# Nanobody mutations against a Flavobacteriales DUF4136 protein

The target is a DUF4136 domain-containing protein from Flavobacteriales, possibly represented here by a single domain.

Target sequence: MKAVHLIFISFLTLTACYQSKIDKYNSIIDRVTRVEINFKNTGKKIELDKNQVEIFKDILKRNIEPEIQRKFIADIQIDLYANENRIGFLTVTDKVTNPFVNFDSDDLNFGFQMTYEIGQYLNEKE

Starting nanobody: QVQLVETGGGLVQPGGSLRLSCTASGFTVSRYLMTWYRQAPGKQRELVAVIFAEDGGTNYTDSVRGRFTISRDNTKNMVYLQMNSLKPEDTAVYYCNVFFKDSWGQGTQVTVSS

Predicted structure:
């Protein structure tokens, strides 16, 4: 009886933790004003324009499911700026259909599967 | 090989409506994030609306929210912009695009004037 209550309480706590991470992540993304994409294999850099930044922020906030970060050699790094200050960055695995991504900032770090739209963008731009 | 052709612009009085169409070839619109932009004379091109690939979710710039509706017809490979309650400030050349494309078509002129 108590074991069932403890499992249920742990599930609710895990759910609240995920939602708290999503809320904090969205707050960080909302502050972004500049995005720089670095393709490490080619040395190519892309600075998004003002309109692309707004679309990119919308994509970054869609259907995020926080996971434990994965260790990998990143081919792509995406730096997220509030004006002159980098406030976070993404490191991306391989650019196939749904790439895995590590998000890193001062106060929040997690991994997630990137949405189809971002994977397509990165594949088209490299 | 990606081509996008905008049609449906015209002259309309304030408060009127127009429906813009975007005919796409060389790719399937339902697989990509599609956008509408506009550019008024002497101003920078601005984002108006987006429609997301698989779930069809939408978003709008604040100045058109509640008045404009982006949609798509996957069987015709087309994207639309329904524009209601038009204002003189909506006067612009309107362009559709795929999120990643760096080049622009001719667009379609919308003029809102009495």
């Amino acid at each position: 009886m108590k074991a069932v209550h403890l499992i249920f309480i742990s599930f609710l706590t895990l759910t609240a933790c995920y939602q708290s991470k999503i809320d904090k992540y969205n707050s960080i993304i909302d502050r972004v004003t500049r995005v720089e994409i670095n393709f490490k294999n080619t040395g190519k850099k892309i600075e998004l324009d003002k309109n692309q930044v707004e679309i990119f922020k919308d994509i970054l906030k869609r259907n995020i499911e926080p996971e434990i970060q994965r260790k990998f050699i990143a081919d792509i790094q995406i730096d997220l700026y509030a004006n002159e200050n980098r406030i976070g960055f993404l490191t991306v695995t391989d650019k196939v259909t749904n790439p895995f991504v590590n998000f890193d900032s001062d106060d929040l770090n997690f991994g997630f599967q990137m949405t189809y739209e971002i994977g397509q963008y990165l594949n088209e731009k490299e | 090989q990606v081509q996008l052709v905008e049609t449906g612009g015209g002259l309309v009085q304030p408060g009127g409506s127009l429906r813009l169409s975007c005919t796409a070839s060389g790719f399937t619109v339902s697989r990509y994030l599609m956008t509408w932009y506009r550019q008024a004379p002497g101003k920078q091109r601005e984002l108006v609306a987006v429609i997301f690939a698989e779930d069809g979710g939408t978003n709008y710039t604040d100045s058109v929210r509640g008045r404009f509706t982006i949609s798509r017809d996957n069987t015709k490979n087309m994207v639309y912009l329904q524009m209601n309650s038009l204002k003189p400030e909506d006067t612009a050349v309107y362009y559709c695009n795929v999120f990643f494309k760096d080049s622009w078509g001719q667009g379609t002129q919308v003029t809102v004037s009495s």

The site is mostly helical. One stretch of the target presents N51, Q52, E54, I55, D58 and I59, followed by loop residue R62, while another presents Y116, E117, Q120, Y121, E124 and K125. Numbering is sequential along each chain, without an antibody scheme.

All structures and binding outcomes here are computed, and none has been tested experimentally. Each variant mutates the nanobody and is compared with the best design so far.

## R31E

In CDR1, R31 makes a backbone hydrogen bond to the target's Q120. With glutamate here, computed binding goes down. E31 makes backbone bonds to Y116 and Q120, but the binder's F100 loses its backbone bond to K125, which may account for the drop.

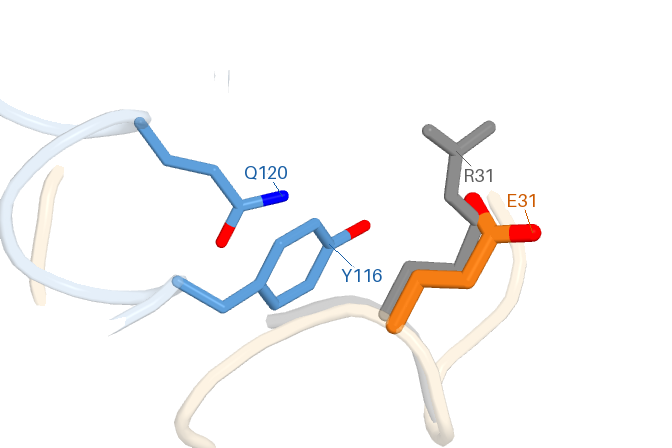
R31E near Y116 and Q120, with the old side chain gray, the new one orange and target residues blue. Here and below, any dashes link polar atoms that lie close in one sampled model; the description keeps to bonds found in a majority of the models.

## A53M

A53, in CDR2, forms a backbone hydrogen bond with the target's E117. Methionine is predicted to weaken binding greatly. No reliable complex emerges, so crowding by the longer side chain is only a plausible guess.

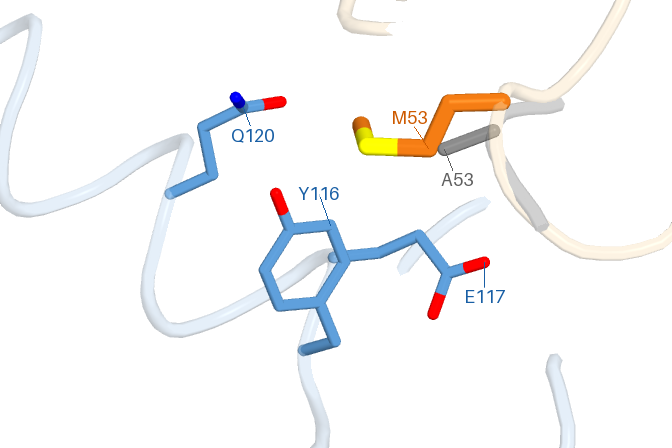
A53M with the target's Y116, E117 and Q120.

## V50F

CDR2 residue V50 rests against the target's I55. Computed binding goes up with phenylalanine, and V50F is carried forward. The ring keeps I55 and also reaches D58, probably covering helix surface that valine is too short to reach.

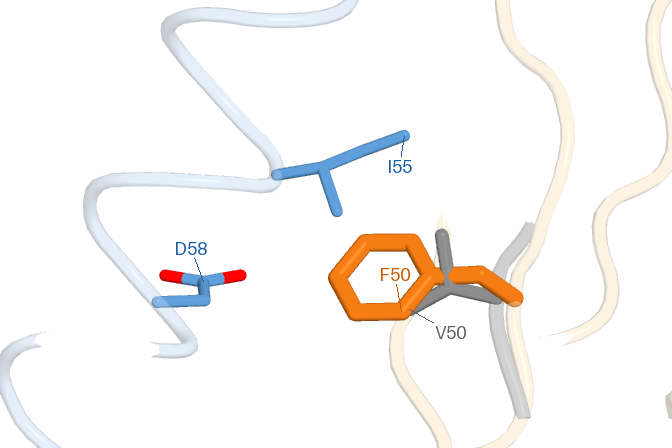
V50F beside the target's I55 and D58.

## L33F

L33, in CDR1, nestles against the target's I55, I59 and E117. Phenylalanine sends computed binding sharply down. The model finds no convincing placement for this variant; a rigid ring may be too bulky between the helices.

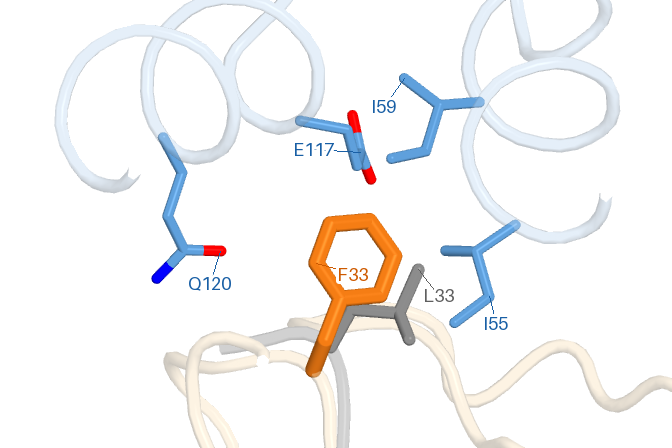
L33F with the target's I55, I59, E117 and Q120.

## L33N

The same leucine, touching the target's I55, I59 and E117, becomes asparagine. This is predicted to weaken binding severely, and the pose is again uncertain. Asparagine is close to leucine in size, but its polar amide likely suits the isoleucines poorly.

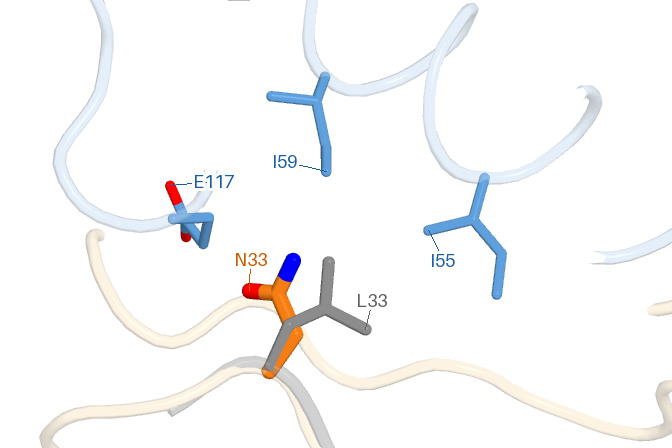
L33N laid onto the earlier design's pose, with the target's I55, I59 and E117.

## F52Q

In CDR2, F52 lies against the target's D58, I59 and R62. With glutamine, computed binding goes far down. Q52 hydrogen-bonds to D58 and touches R62 but leaves I59, and the binder's R31 and R45 lose their backbone bonds to Q120 and N51. The new bond apparently cannot replace the ring's nonpolar packing.

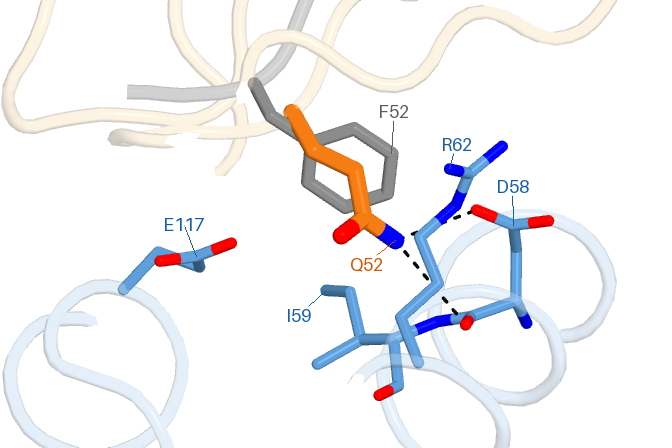
F52Q with the target's D58, I59, R62 and E117.

## Y32F

CDR1 residue Y32 leans on the target's Q120. Phenylalanine leaves computed binding about level, so tyrosine stays. F32 makes the same contact, suggesting that the hydroxyl contributes little.

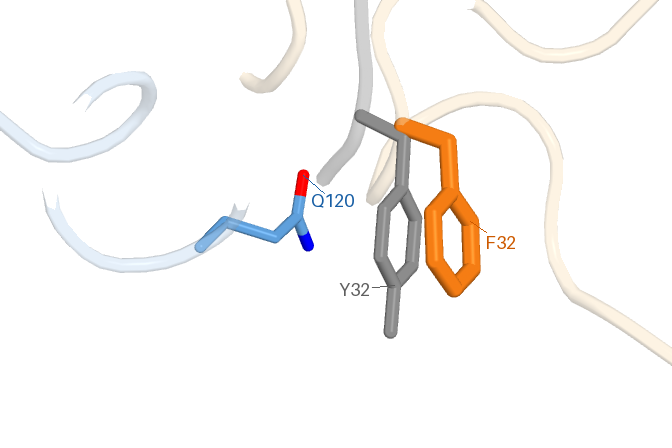
Y32F next to the target's Q120.

## F99Y

F99, in CDR3, sits against the target's I55, I59 and Y121. Tyrosine is predicted to weaken binding substantially. There is no trustworthy structure to inspect, but burying a hydroxyl without a partner in this hydrophobic patch could be costly.

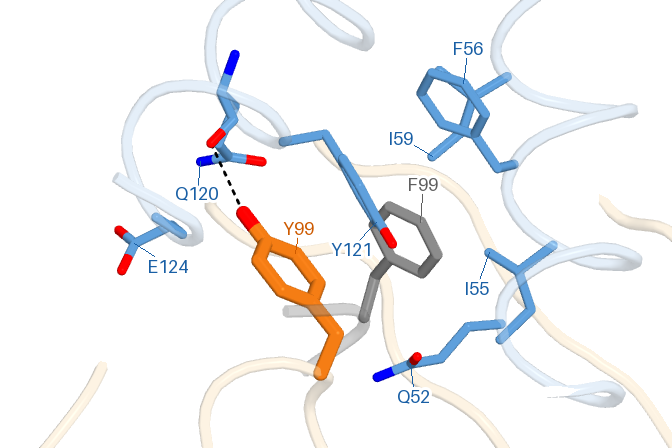
F99Y among the target's Q52, I55, F56, I59, Q120, Y121 and E124.

## F52Y

The binder's F52, whose ring meets the target's D58, I59 and R62, gains a hydroxyl. This is predicted to strengthen binding, and F52Y joins V50F. Y52 hydrogen-bonds to the D58 side chain and the backbone of D58 and I59, while contacting I59, R62 and E117. Combining ring packing with polar bonds seems to outweigh the loss of the salt bridge from the binder's D102 to K125.

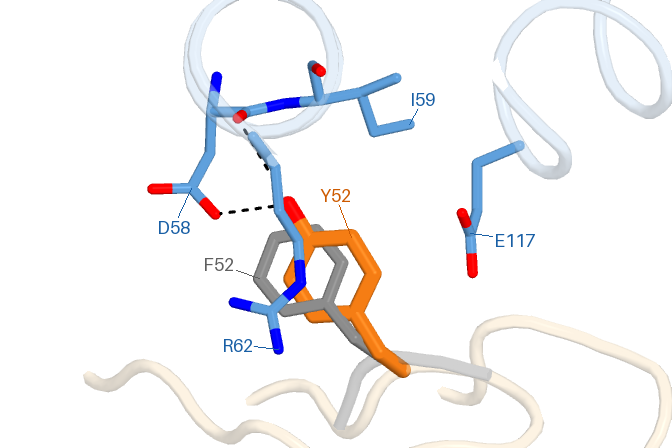
F52Y with the target's D58, I59, R62 and E117.

## R31E with V50F+F52Y

In this background, R31 makes backbone hydrogen bonds to the target's Y116 and Q120. Glutamate leaves computed binding essentially unchanged and is not kept. Both bonds persist, as backbone contacts can, and the binder's D102 regains K125. The earlier penalty therefore appears to depend on context.

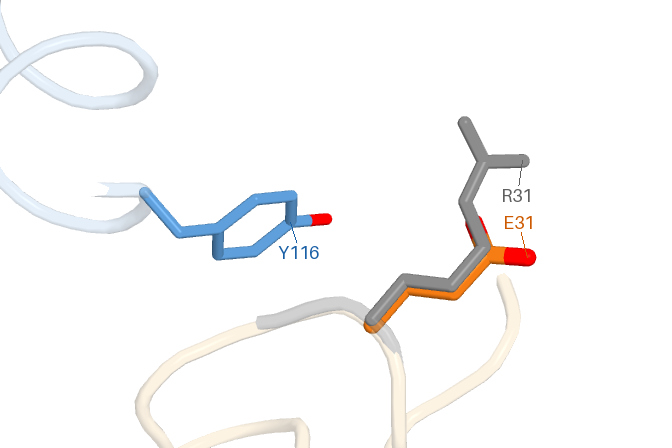
R31E near the target's Y116.

## N59S

N59, in CDR2, hydrogen-bonds to the target's D58. Computed binding holds steady with serine, and asparagine stays. S59 preserves the bond, so either small donor seems adequate. The binder's E54 and D102 pick up Y116 and K125, respectively, without evident benefit.

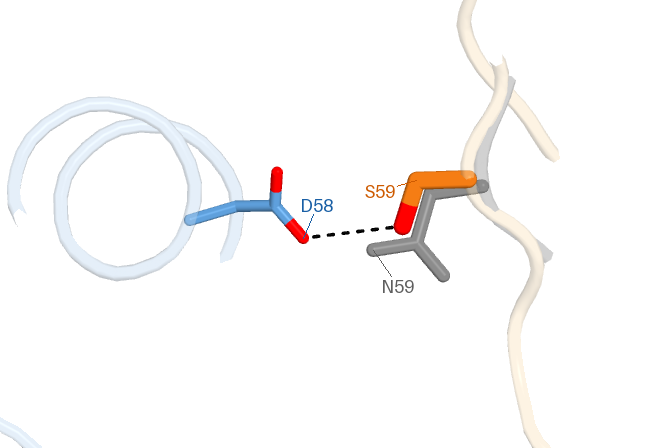
N59S beside the target's D58.

## L33V

Valine shortens the binder's L33, which contacts the target's I55, I59 and E117. Computed binding goes down steeply. V33 no longer reaches I55, and the binder's R31 and R45 lose their backbone bonds, although R31 now rests on Y116 and Y32 bonds to Q120. With phenylalanine and asparagine also disfavored, this position seems to need both leucine's shape and its hydrophobicity.

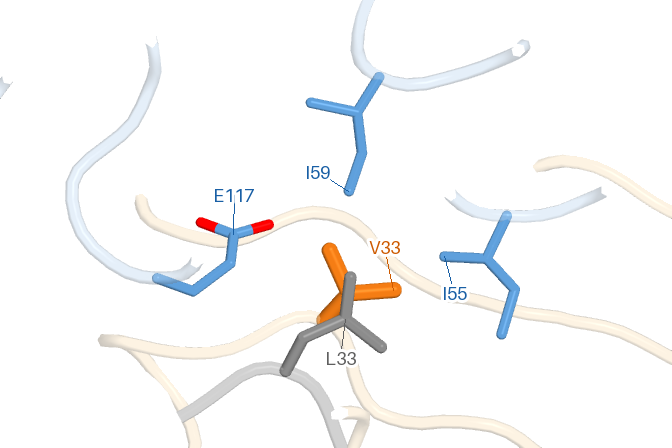
L33V with the target's I55, I59 and E117.

## F50R

The binder's F50 covers the target's I55 and D58. Arginine is predicted to weaken binding by a wide margin. R50 forms a salt bridge with D58, but both it and the binder's L33 lose I55. Backbone bonds from R31 to Y116 and R45 to N51 also vanish. Nonpolar cover for I55 likely matters more than pairing charges.

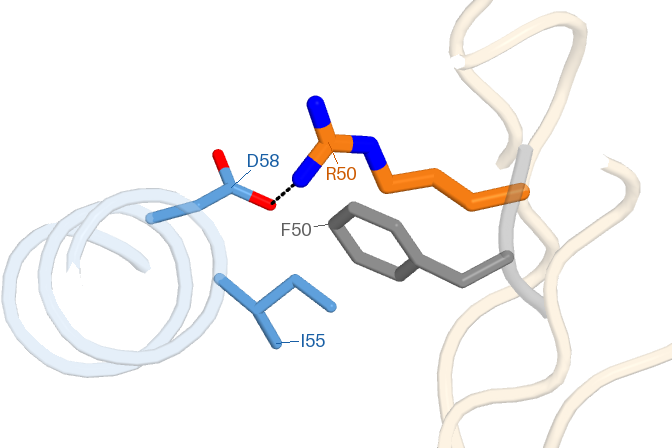
F50R beside the target's I55 and D58.

## Y52M

The binder's Y52 bonds to the target's D58 and I59 and lies against I59, R62 and E117. With methionine, computed binding goes down. M52 keeps the packing but none of the hydrogen bonds, a likely cause. Elsewhere, some contacts form while others break, including the salt bridge from the binder's D55 to R62.

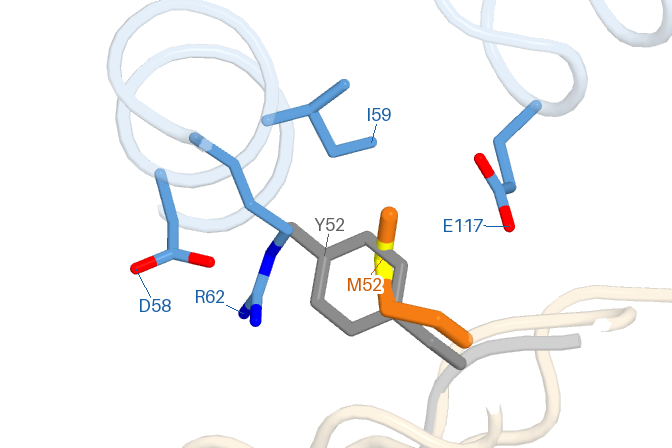
Y52M with the target's D58, I59, R62 and E117.

## F100V

In CDR3, F100 touches the target's Y121 and E124 and makes a backbone hydrogen bond to K125. Computed binding goes up with valine, and F100V is kept. V100 retains these contacts, while the binder's F99 reaches Q52 and K101 forms a salt bridge with E124. The smaller side chain may let the loop settle more closely.

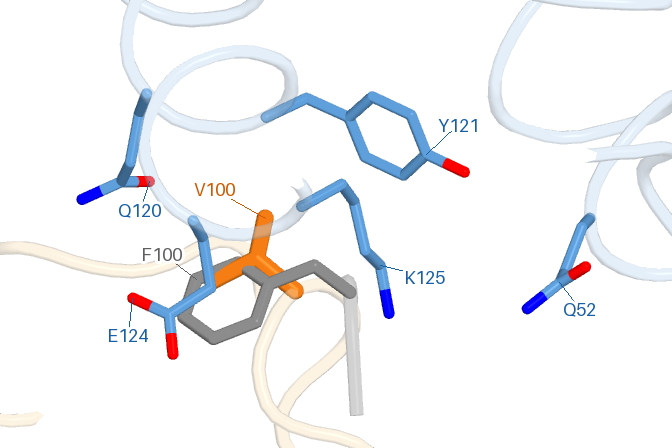
F100V with the target's Q52, Q120, Y121, E124 and K125.

## E54L

The binder's E54, in CDR2, only grazes the target's Y116. Leucine makes no appreciable difference to computed binding and is not adopted. L54 does rest against Y116, but this contact may be too peripheral to matter.

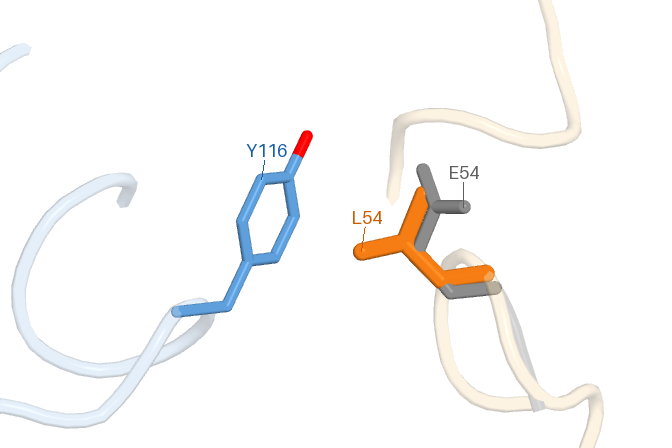
E54L near the target's Y116.

## V50F+F52Y+F100V

The best design overall carries V50F+F52Y+F100V. Its interface is modelled with confidence, and its predicted binding is far stronger than that of the starting nanobody.

Final sequence: QVQLVETGGGLVQPGGSLRLSCTASGFTVSRYLMTWYRQAPGKQRELVAFIYAEDGGTNYTDSVRGRFTISRDNTKNMVYLQMNSLKPEDTAVYYCNVFVKDSWGQGTQVTVSS

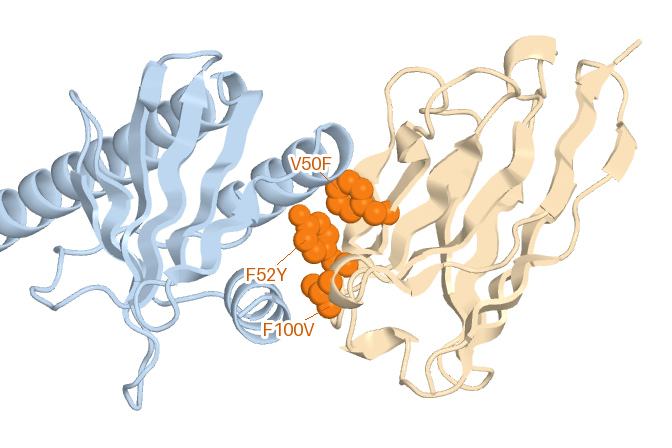
The final complex, with the target pale blue, the binder pale orange and side chains that differ from the start as orange spheres.

## What the target wants from a binder

The predictions favor closely fitted nonpolar side chains over the target's I55, I59 and Y121, supplied by the binder's L33, F50 and F99. Beside them, position 52 does best with tyrosine, which combines packing with hydrogen bonds around the target's D58. Alanine is preferred to methionine at binder position 53, and valine to phenylalanine at 100.

Around this core, the binder's framework residues Y37, R45 and L47 meet the target's N51, while its D55, K101 and D102 pair with R62, E124 and K125. None of these was mutated, so their importance is untested. Binder positions 32, 54 and 59 tolerate the mutations tried, as does 31 in one background, without predicted gain.

The models argue against resizing the binder's L33, putting polar groups at 33, 50 or 99, and giving up the ring at 52. A new hydrogen bond or salt bridge appears to help when the hydrophobic packing survives, and to be a poor trade when it does not.